# A nanobody against the acidic face of a DUF6630 protein

The surface this nanobody covers on its target, a DUF6630 domain-containing protein from Microbacterium, is crowded with aspartate and glutamate. It spans helices, strands and loops, with a small hydrophobic patch among the charges.

Target sequence: MKADWTRLCQLLDDDQELLEAVELAAGDPDAFLEAHGDVLKELGITTASQIDPWLAMIDALDDAGALAYLERDDAGEELADALAGLPRVVGADVELDEVSDVEDSLVTAVEVADRLLAPHGLRVVYLDEGTEDVPLVVVPLANTDEINRVAARLGRTARVYG

Starting nanobody: EVQLQASGGGLVQPGGSLRLSCAASGITIRRFVMSWYRQAPGKQREVVATIGRSGRTEYQDSVEGRFTISRDMAKNTVYLQMNSLKPEDTAVYFCNAAHRRYPNLNYWGQGTQVTVSS

Predicted complex (target, then binder):
Amino acid sequence: MKADWTRLCQLLDDDQELLEAVELAAGDPDAFLEAHGDVLKELGITTASQIDPWLAMIDALDDAGALAYLERDDAGEELADALAGLPRVVGADVELDEVSDVEDSLVTAVEVADRLLAPHGLRVVYLDEGTEDVPLVVVPLANTDEINRVAARLGRTARVYG
Amino acid sequence: EVQLQASGGGLVQPGGSLRLSCAASGITIRRFVMSWYRQAPGKQREVVATIGRSGRTEYQDSVEGRFTISRDMAKNTVYLQMNSLKPEDTAVYFCNAAHRRYPNLNYWGQGTQVTVSS
Repeated sequence: MKADWTRLCQLLDDDQELLEAVELAAGDPDAFLEAHGDVLKELGITTASQIDPWLAMIDALDDAGALAYLERDDAGEELADALAGLPRVVGADVELDEVSDVEDSLVTAVEVADRLLAPHGLRVVYLDEGTEDVPLVVVPLANTDEINRVAARLGRTARVYG
Repeated sequence: EVQLQASGGGLVQPGGSLRLSCAASGITIRRFVMSWYRQAPGKQREVVATIGRSGRTEYQDSVEGRFTISRDMAKNTVYLQMNSLKPEDTAVYFCNAAHRRYPNLNYWGQGTQVTVSS
């Protein structure tokens, strides 16, 4: 369980701040609550039993600028805008014009994005938070299957969107 | 404490324009669905415009093409640009911040009066 949280963070972003936040949320939720208390109190989270390492992970990715946060009714314009600022996408220098042209669905827009990202060894992964929002992260393509399996062992869903 | 400070209302002639502002403190608007509502005397409060976390906007049919919702993340502020105003737009306008993950997080600003009269 703790090792799976560590591995998942390494597969997603390999970032020390992400790892530290998620390990704290999973292993010492009282300390997590104290460390993030002002933000968590504003969210109505006042007890350790309310701490969810999965949501903490998604929020930490988002705060770091590594998450594209979409909604189910979004399409290519919204997706292209959200992906353009992600470090891995910037670093790969991927042209996203074809993504922005997709008008019919977010699923189709992600399929186009994955096709453009694949030559750069990258893939879009959906992190299901249980709402109508669609948190997306760009990861090494080679990590996709293990991300899915590790998330499943934690009782969570991380998969190709669609 | 969460505060949504709405401003920019006033008196305007039909066909005129106003820009409403909603400055937020105690929350980061990026994490919320932000909306403008309005309430005319004797009527129920109704949604006018919404901007989602992704930046996608939605509008009430009666204002689409005339009103534009926008946000400035650096200023933590949401705007409503109202053009081609009609007497029917006369209402108190309220801004709203709602969180989809935590539905009890639903915050309202004080209203700002918009009056459109010939």

Residues are numbered sequentially along each chain, without an antibody numbering scheme. Every structure and outcome here comes from computational prediction, and none has been measured in a lab.

The starting binder relies heavily on arginine. In CDR1, Arg30 pairs with target Asp62 and Asp63, and Arg31 with Asp59 and Asp63. In CDR2, Arg53 reaches target Asp62 and Arg56 reaches Asp73 and Asp74. In CDR3, Arg100 pairs with target Glu71 and Asp133, and Arg101 with Asp59 and Glu129. Binder Tyr102 and Leu105 rest on the patch formed by target Leu43 and Ile45. Each variant is built on the current lead, the best design so far, and compared with it.

## The strand at Tyr69 and Glu71 and its neighbours

Introduced into the starting design, G52F produces a predicted gain in binding. Binder Gly52 only grazes target Glu71, whereas the phenylalanine ring lies against it, probably filling space that glycine leaves open. Binder Arg100 also settles against target Asp133. The gain comes despite Arg53 losing its backbone hydrogen bond to target Glu71 and Arg56 fitting less closely against Asp74. Phe52 is carried forward.

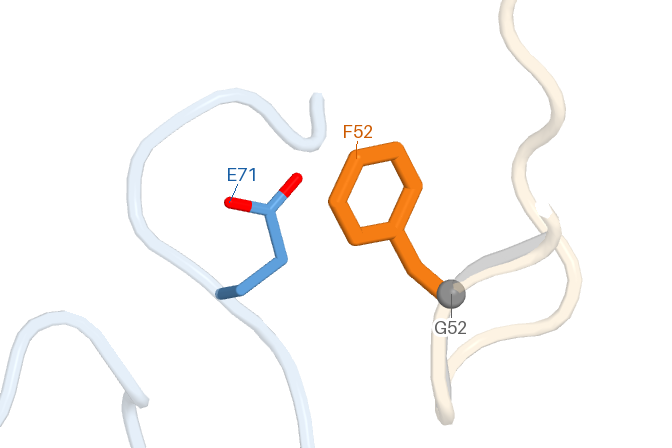
G52F beside target Glu71, with the old side chain in gray, the new one in orange and target residues in blue. These views use one predicted model apiece and draw its polar contacts as dashes; some don't hold up in repeat predictions, and the text doesn't count them.

The verdict on R31K, R53I, R100I and Y102K together is sharply reduced predicted binding, with no reliable placement on the target. In the lead, binder Arg31 pairs with target Asp63, Arg53 with Asp62, and Arg100 with Glu71 and Asp133, while Tyr102 covers the hydrophobic patch. Isoleucine cannot form salt bridges, and lysine brings charge to a nonpolar site, but no single change can be blamed.

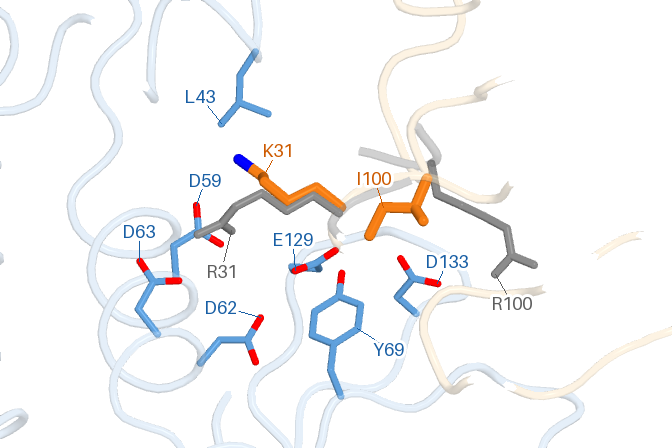
R31K and R100I overlaid on the lead's pose, near target Asp59, Asp62, Asp63 and Asp133.

Predicted binding strength for the R53P and R100Y variant seems far lower than for the current lead, and its pose is uncertain. Binder Arg53 is again replaced, removing the side chain that pairs with target Asp62 and lies against Tyr69. Proline may also distort CDR2, and tyrosine puts a neutral ring among the acids near position 100.

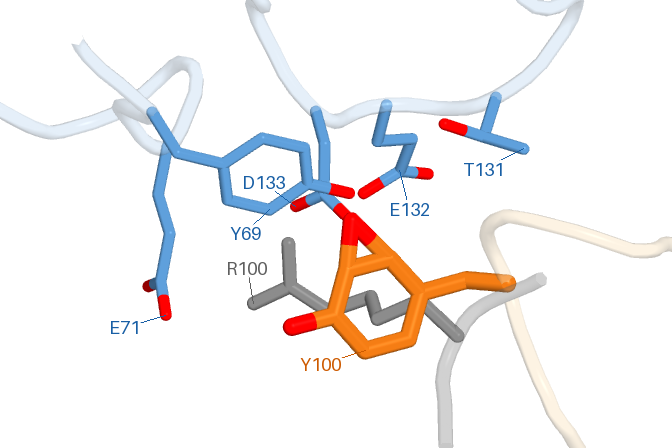
R100Y near target Tyr69, Glu71, Glu132 and Asp133.

What S54D, R100N, R101Q and L105V produce is much weaker predicted binding, without a dependable pose. Binder Ser54 hydrogen-bonds to target Asp74 and touches Glu78, so an aspartate there would face like charges. Glutamine gives up the charge that Arg101 offers target Asp59 and Glu129, asparagine neutralizes position 100, and valine shortens the side chain facing target Leu43. The overall shift toward negative charge is a plausible cause.

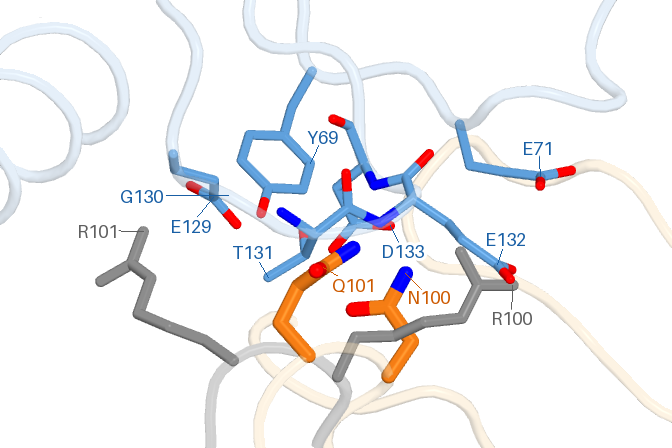
R101Q and R100N overlaid on the lead's pose, near target Glu71, Glu129 and Asp133.

## From the Leu43 patch to the Asp74 loop

Engineered into the current lead, F52S, Y102I, L105I and Y107F are predicted to loosen binding greatly. Binder Ser52 hardly reaches target Glu71, and Ile102 loses the tyrosine's contact with Leu43 and Ile45. Ile105 still meets target Leu43, and position 107 still only brushes Glu42. Elsewhere, binder Arg53 trades target Asp62 for Asp133, Arg56 gains a salt bridge to Asp73, and Ser54 and Arg100 lose some packing. The new ion pairs apparently do not make up for the combined losses.

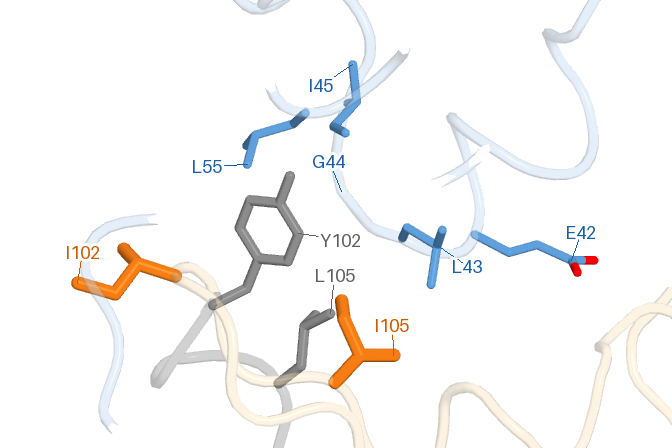
L105I and Y102I near target Leu43, Ile45 and Leu55.

Here's my read on F32L, F52L, S54L and R56S: probably a large loss in predicted affinity, with no settled pose. Binder Phe32 only skims target Glu42, but the other changes strike established contacts. Leucine replaces the ring against target Glu71 and removes the Ser54 hydroxyl that bonds to Asp74. Serine has neither the reach nor the charge of binder Arg56, which pairs with target Glu71 and Asp74 and lies along Asp73 and Glu78. The CDR2 changes are therefore the likelier cause.

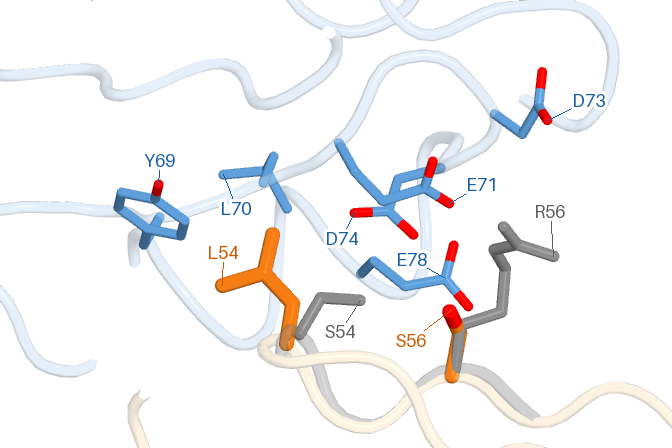
S54L and R56S overlaid on the lead's pose, near target Glu71, Asp73, Asp74 and Glu78.

## Around Asp63, Glu71 and Asp133

Introduced into the current lead, R31K and R100S produce a gain in predicted binding. Binder Lys31 keeps the salt bridge to target Asp63. Ser100 gives up the arginine's salt bridges to target Glu71 and Asp133 and hydrogen-bonds to Asp133 instead. The contacts do not explain the gain, though a short polar side chain may fit here more comfortably. Both changes are kept, and neither can take sole credit. Position 100 evidently needs no charge, so its neutralization alone is a poor explanation for the earlier losses.

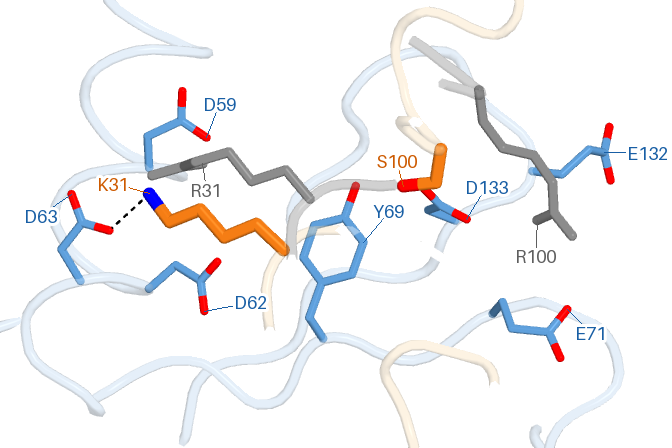
R100S and R31K near target Asp63, Glu71 and Asp133.

The verdict on F52T with N104E is essentially unchanged predicted binding. Binder Thr52 still rests against target Glu71, and position 104 has no lasting target contact before or after. Arg56 loses its packing against target Asp73. In this combination, a compact branched side chain can apparently stand in for the ring. The lead keeps Phe52 and Asn104.

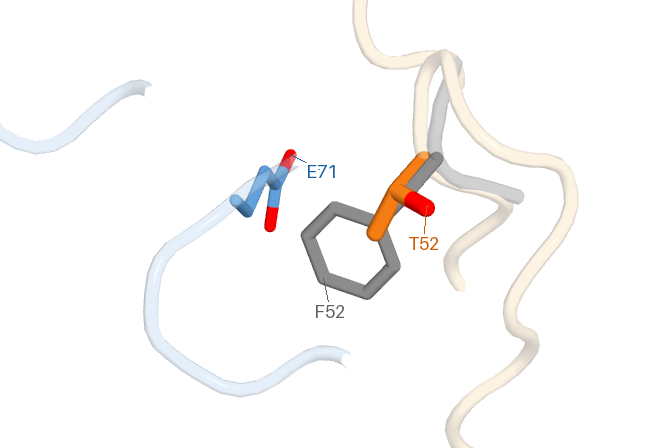
F52T beside target Glu71.

Predicted binding strength for the F52L, S54P, R56K and H99A variant seems far below the current lead's, and no convincing pose emerges. Binder His99 has only a glancing contact with target Leu43, so suspicion again falls on CDR2. Leucine reshapes the contact with target Glu71, while proline removes the hydroxyl facing Asp74 and constrains the backbone. Lysine keeps the charge at 56 but lacks arginine's broad hydrogen-bonding group. Their separate effects are unknown.

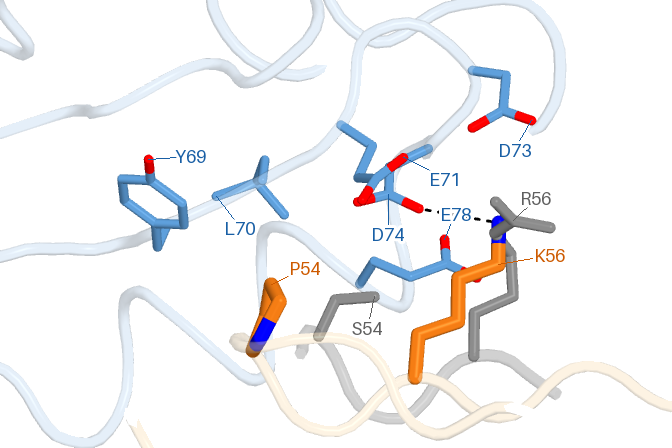
R56K and S54P near target Glu71, Asp73, Asp74 and Glu78.

## The Leu43 edge and the acidic loop

What F32W, A98R, H99N and N104E produce is tighter predicted binding. Binder Phe32 has no persistent contact in the lead, but the larger tryptophan reaches target Leu43. Arg98, Asn99 and Glu104 make no stable target contact, and the faint touch of His99 on Leu43 disappears. Extra hydrophobic burial by Trp32 is the most visible explanation, although the other changes could influence the shape of CDR3. All four are carried forward.

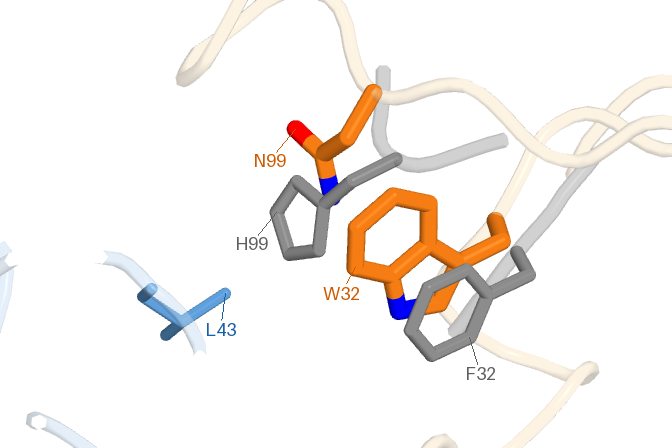
F32W and H99N near target Leu43.

Engineered into the current lead, R56Y and Y102R are predicted to loosen binding severely, leaving the pose unresolved. The pair exchanges chemistry between two different sites. Binder position 56 loses the charge that pairs with target Glu71 and Asp74, while position 102 brings a charge to Leu43 and Ile45. Net charge is unchanged, which suggests that its placement matters.

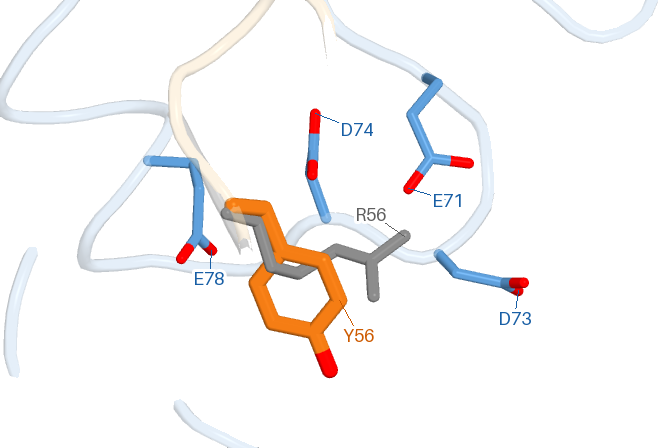
R56Y overlaid on the lead's pose, near target Glu71, Asp73, Asp74 and Glu78.

Here's my read on F52G, Y102R, L105P and Y107R: probably a steep drop in predicted affinity. The binder shifts on the target. Gly52 leaves target Glu71 and only brushes Asp63, Arg102 does not hold the hydrophobic patch, and Pro105 moves from Leu43 to Asp81 and Ala82. Arg107 loses the hydrogen bond that the lead's Tyr107 makes to the backbone of target Glu42. Binder Ser54 and Arg101 also slip off target Glu78 and Leu55, respectively. Adding arginines does not seem to compensate for losing so much fit.

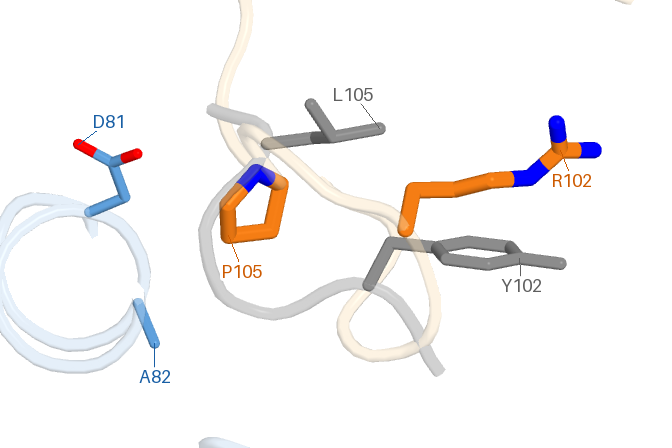
L105P and Y102R near target Asp81 and Ala82, with the earlier binder overlaid on the variant's pose.

Introduced into the current lead, R30S and R56Y produce a large predicted loss in binding. Binder Ser30 loses the arginine's salt bridges to target Asp62 and Asp63. Tyr56 lies against target Asp73 and Asp74 but cannot replace the ionic links to Glu71 and Asp74, and Ser54 loses contact with Glu78. Both variants containing R56Y fare badly, which points toward a need for charge there, though neither isolates it.

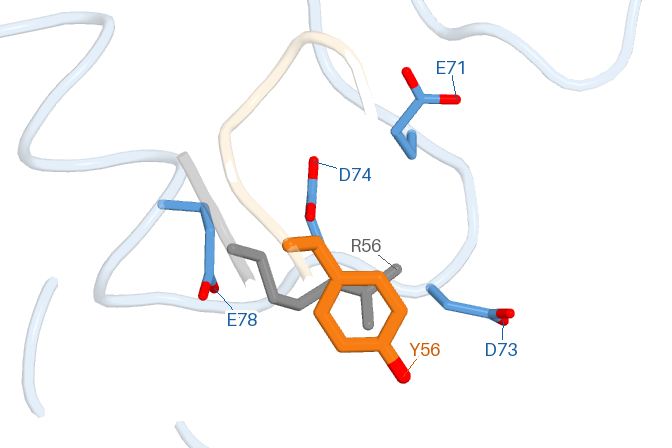
R56Y near target Glu71, Asp73, Asp74 and Glu78.

## Glu71, the aspartate helix and the CDR3 contacts

The verdict on F52D is greatly reduced predicted binding, with no trustworthy pose. This change stands alone, so the effect belongs to binder position 52. A carboxylate replaces the ring lying against target Glu71. Since the similarly sized threonine is tolerated, charge repulsion is a likelier reason than lost bulk.

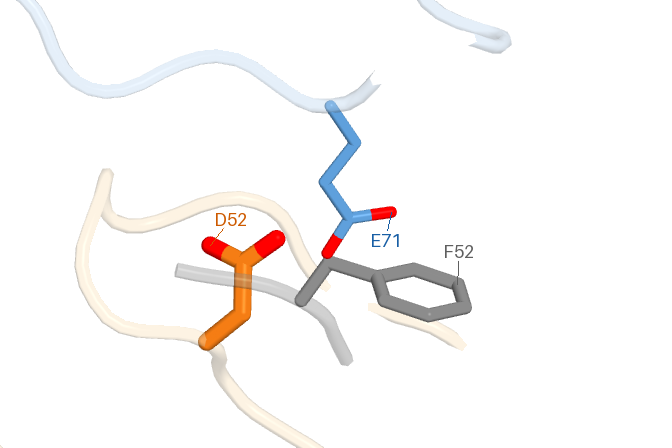
F52D beside target Glu71.

Predicted binding strength for the K31R, W32Y, R98W and E104G variant seems lower than for the current lead. Binder Arg31 extends the lysine's pairing with target Asp63 to Asp59 and Asp62, and also rests against Asp59 and hydrogen-bonds to its backbone. Ser54 gains contact with target Leu70. However, Tyr32 scarcely reaches target Leu43, and positions 98 and 104 still make no lasting contact. The result fits a useful role for Trp32 without isolating it, and shows that extra salt bridges do not ensure a better prediction.

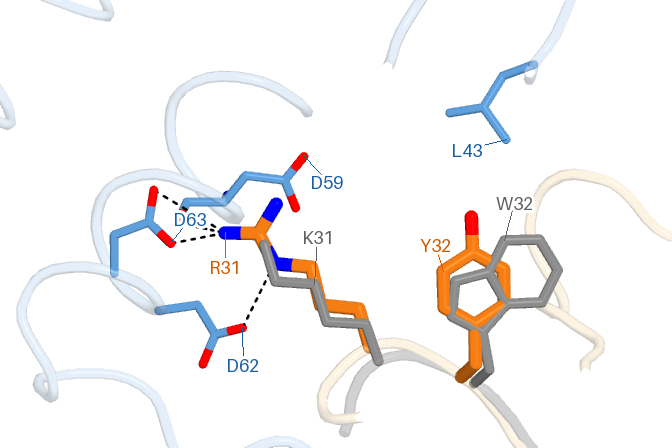
K31R and W32Y near target Leu43, Asp59, Asp62 and Asp63.

What Y102G produces is practically unaltered predicted binding. The binder loses the tyrosine's contact with target Leu43 and Ile45, and glycine supplies nothing in its place. The contacts do not explain this tolerance, though binder Trp32 and Leu105 may cover enough of the patch. Losing the ring is thus unlikely by itself to account for earlier losses involving position 102. The lead retains Tyr102.

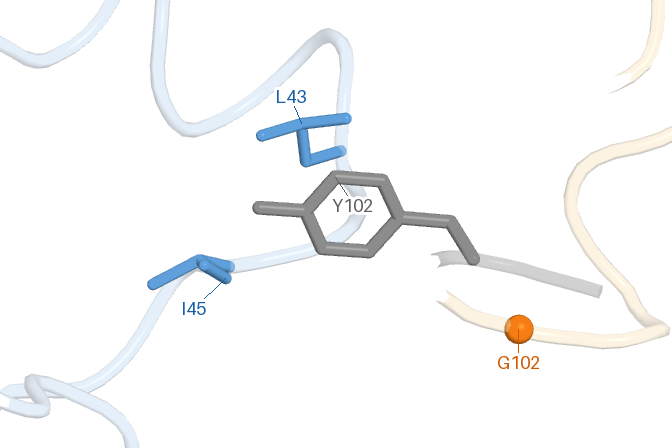
Y102G near target Leu43 and Ile45.

Engineered into the current lead, S100T is predicted to preserve binding. Binder Thr100 hydrogen-bonds to target Asp133 just as serine does, and the added methyl group makes no evident difference. A small hydroxyl-bearing residue appears sufficient here. Ser100 stays.

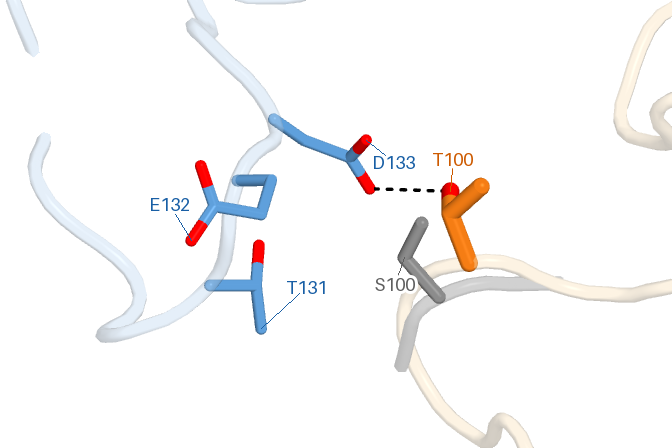
S100T near target Thr131, Glu132 and Asp133.

## The whole interface

The best design carries R31K, F32W, G52F, A98R, H99N, R100S and N104E. It is predicted to bind far better than the starting nanobody, with a confidently modelled interface.

Final nanobody: EVQLQASGGGLVQPGGSLRLSCAASGITIRKWVMSWYRQAPGKQREVVATIFRSGRTEYQDSVEGRFTISRDMAKNTVYLQMNSLKPEDTAVYFCNARNSRYPELNYWGQGTQVTVSS

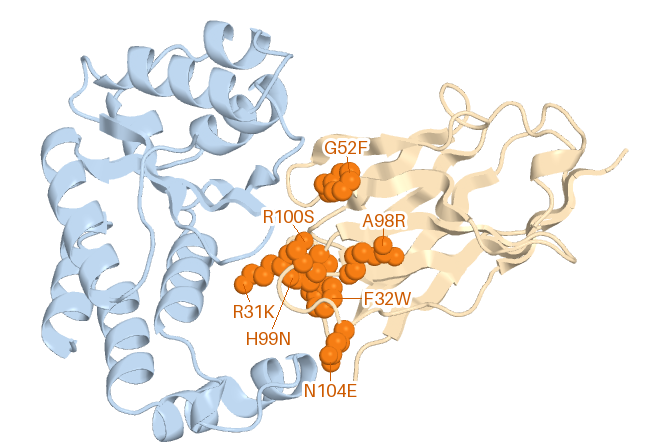
The final complex, with the target in pale blue, the binder in pale orange and side chains that differ from the start as orange spheres.

The predictions favor positive charge placed directly against the target's acids. Binder Arg30, Lys31 and Arg53 serve target Asp62 and Asp63, Arg56 serves Glu71 and Asp74, and Arg101 serves Asp59 and Glu129. Replacing any of these arginines accompanies a large loss, though always alongside other changes. Between them, the predictions favor small hydroxyl side chains: serine at binder position 54 for target Asp74, and serine or threonine at 100 for Asp133.

For packing, they favor phenylalanine at binder position 52 against target Glu71, with threonine a possible alternative, and tryptophan at 32 against Leu43. Binder Leu105 also covers Leu43 and Tyr107 bonds to the Glu42 backbone, while the Tyr102 ring appears dispensable. The clearest thing to avoid is an acid at binder position 52. On evidence from combined changes only, the predictions also disfavor an acid at 54, prolines in the contacting loops, and a positive charge at 102, facing the hydrophobic patch.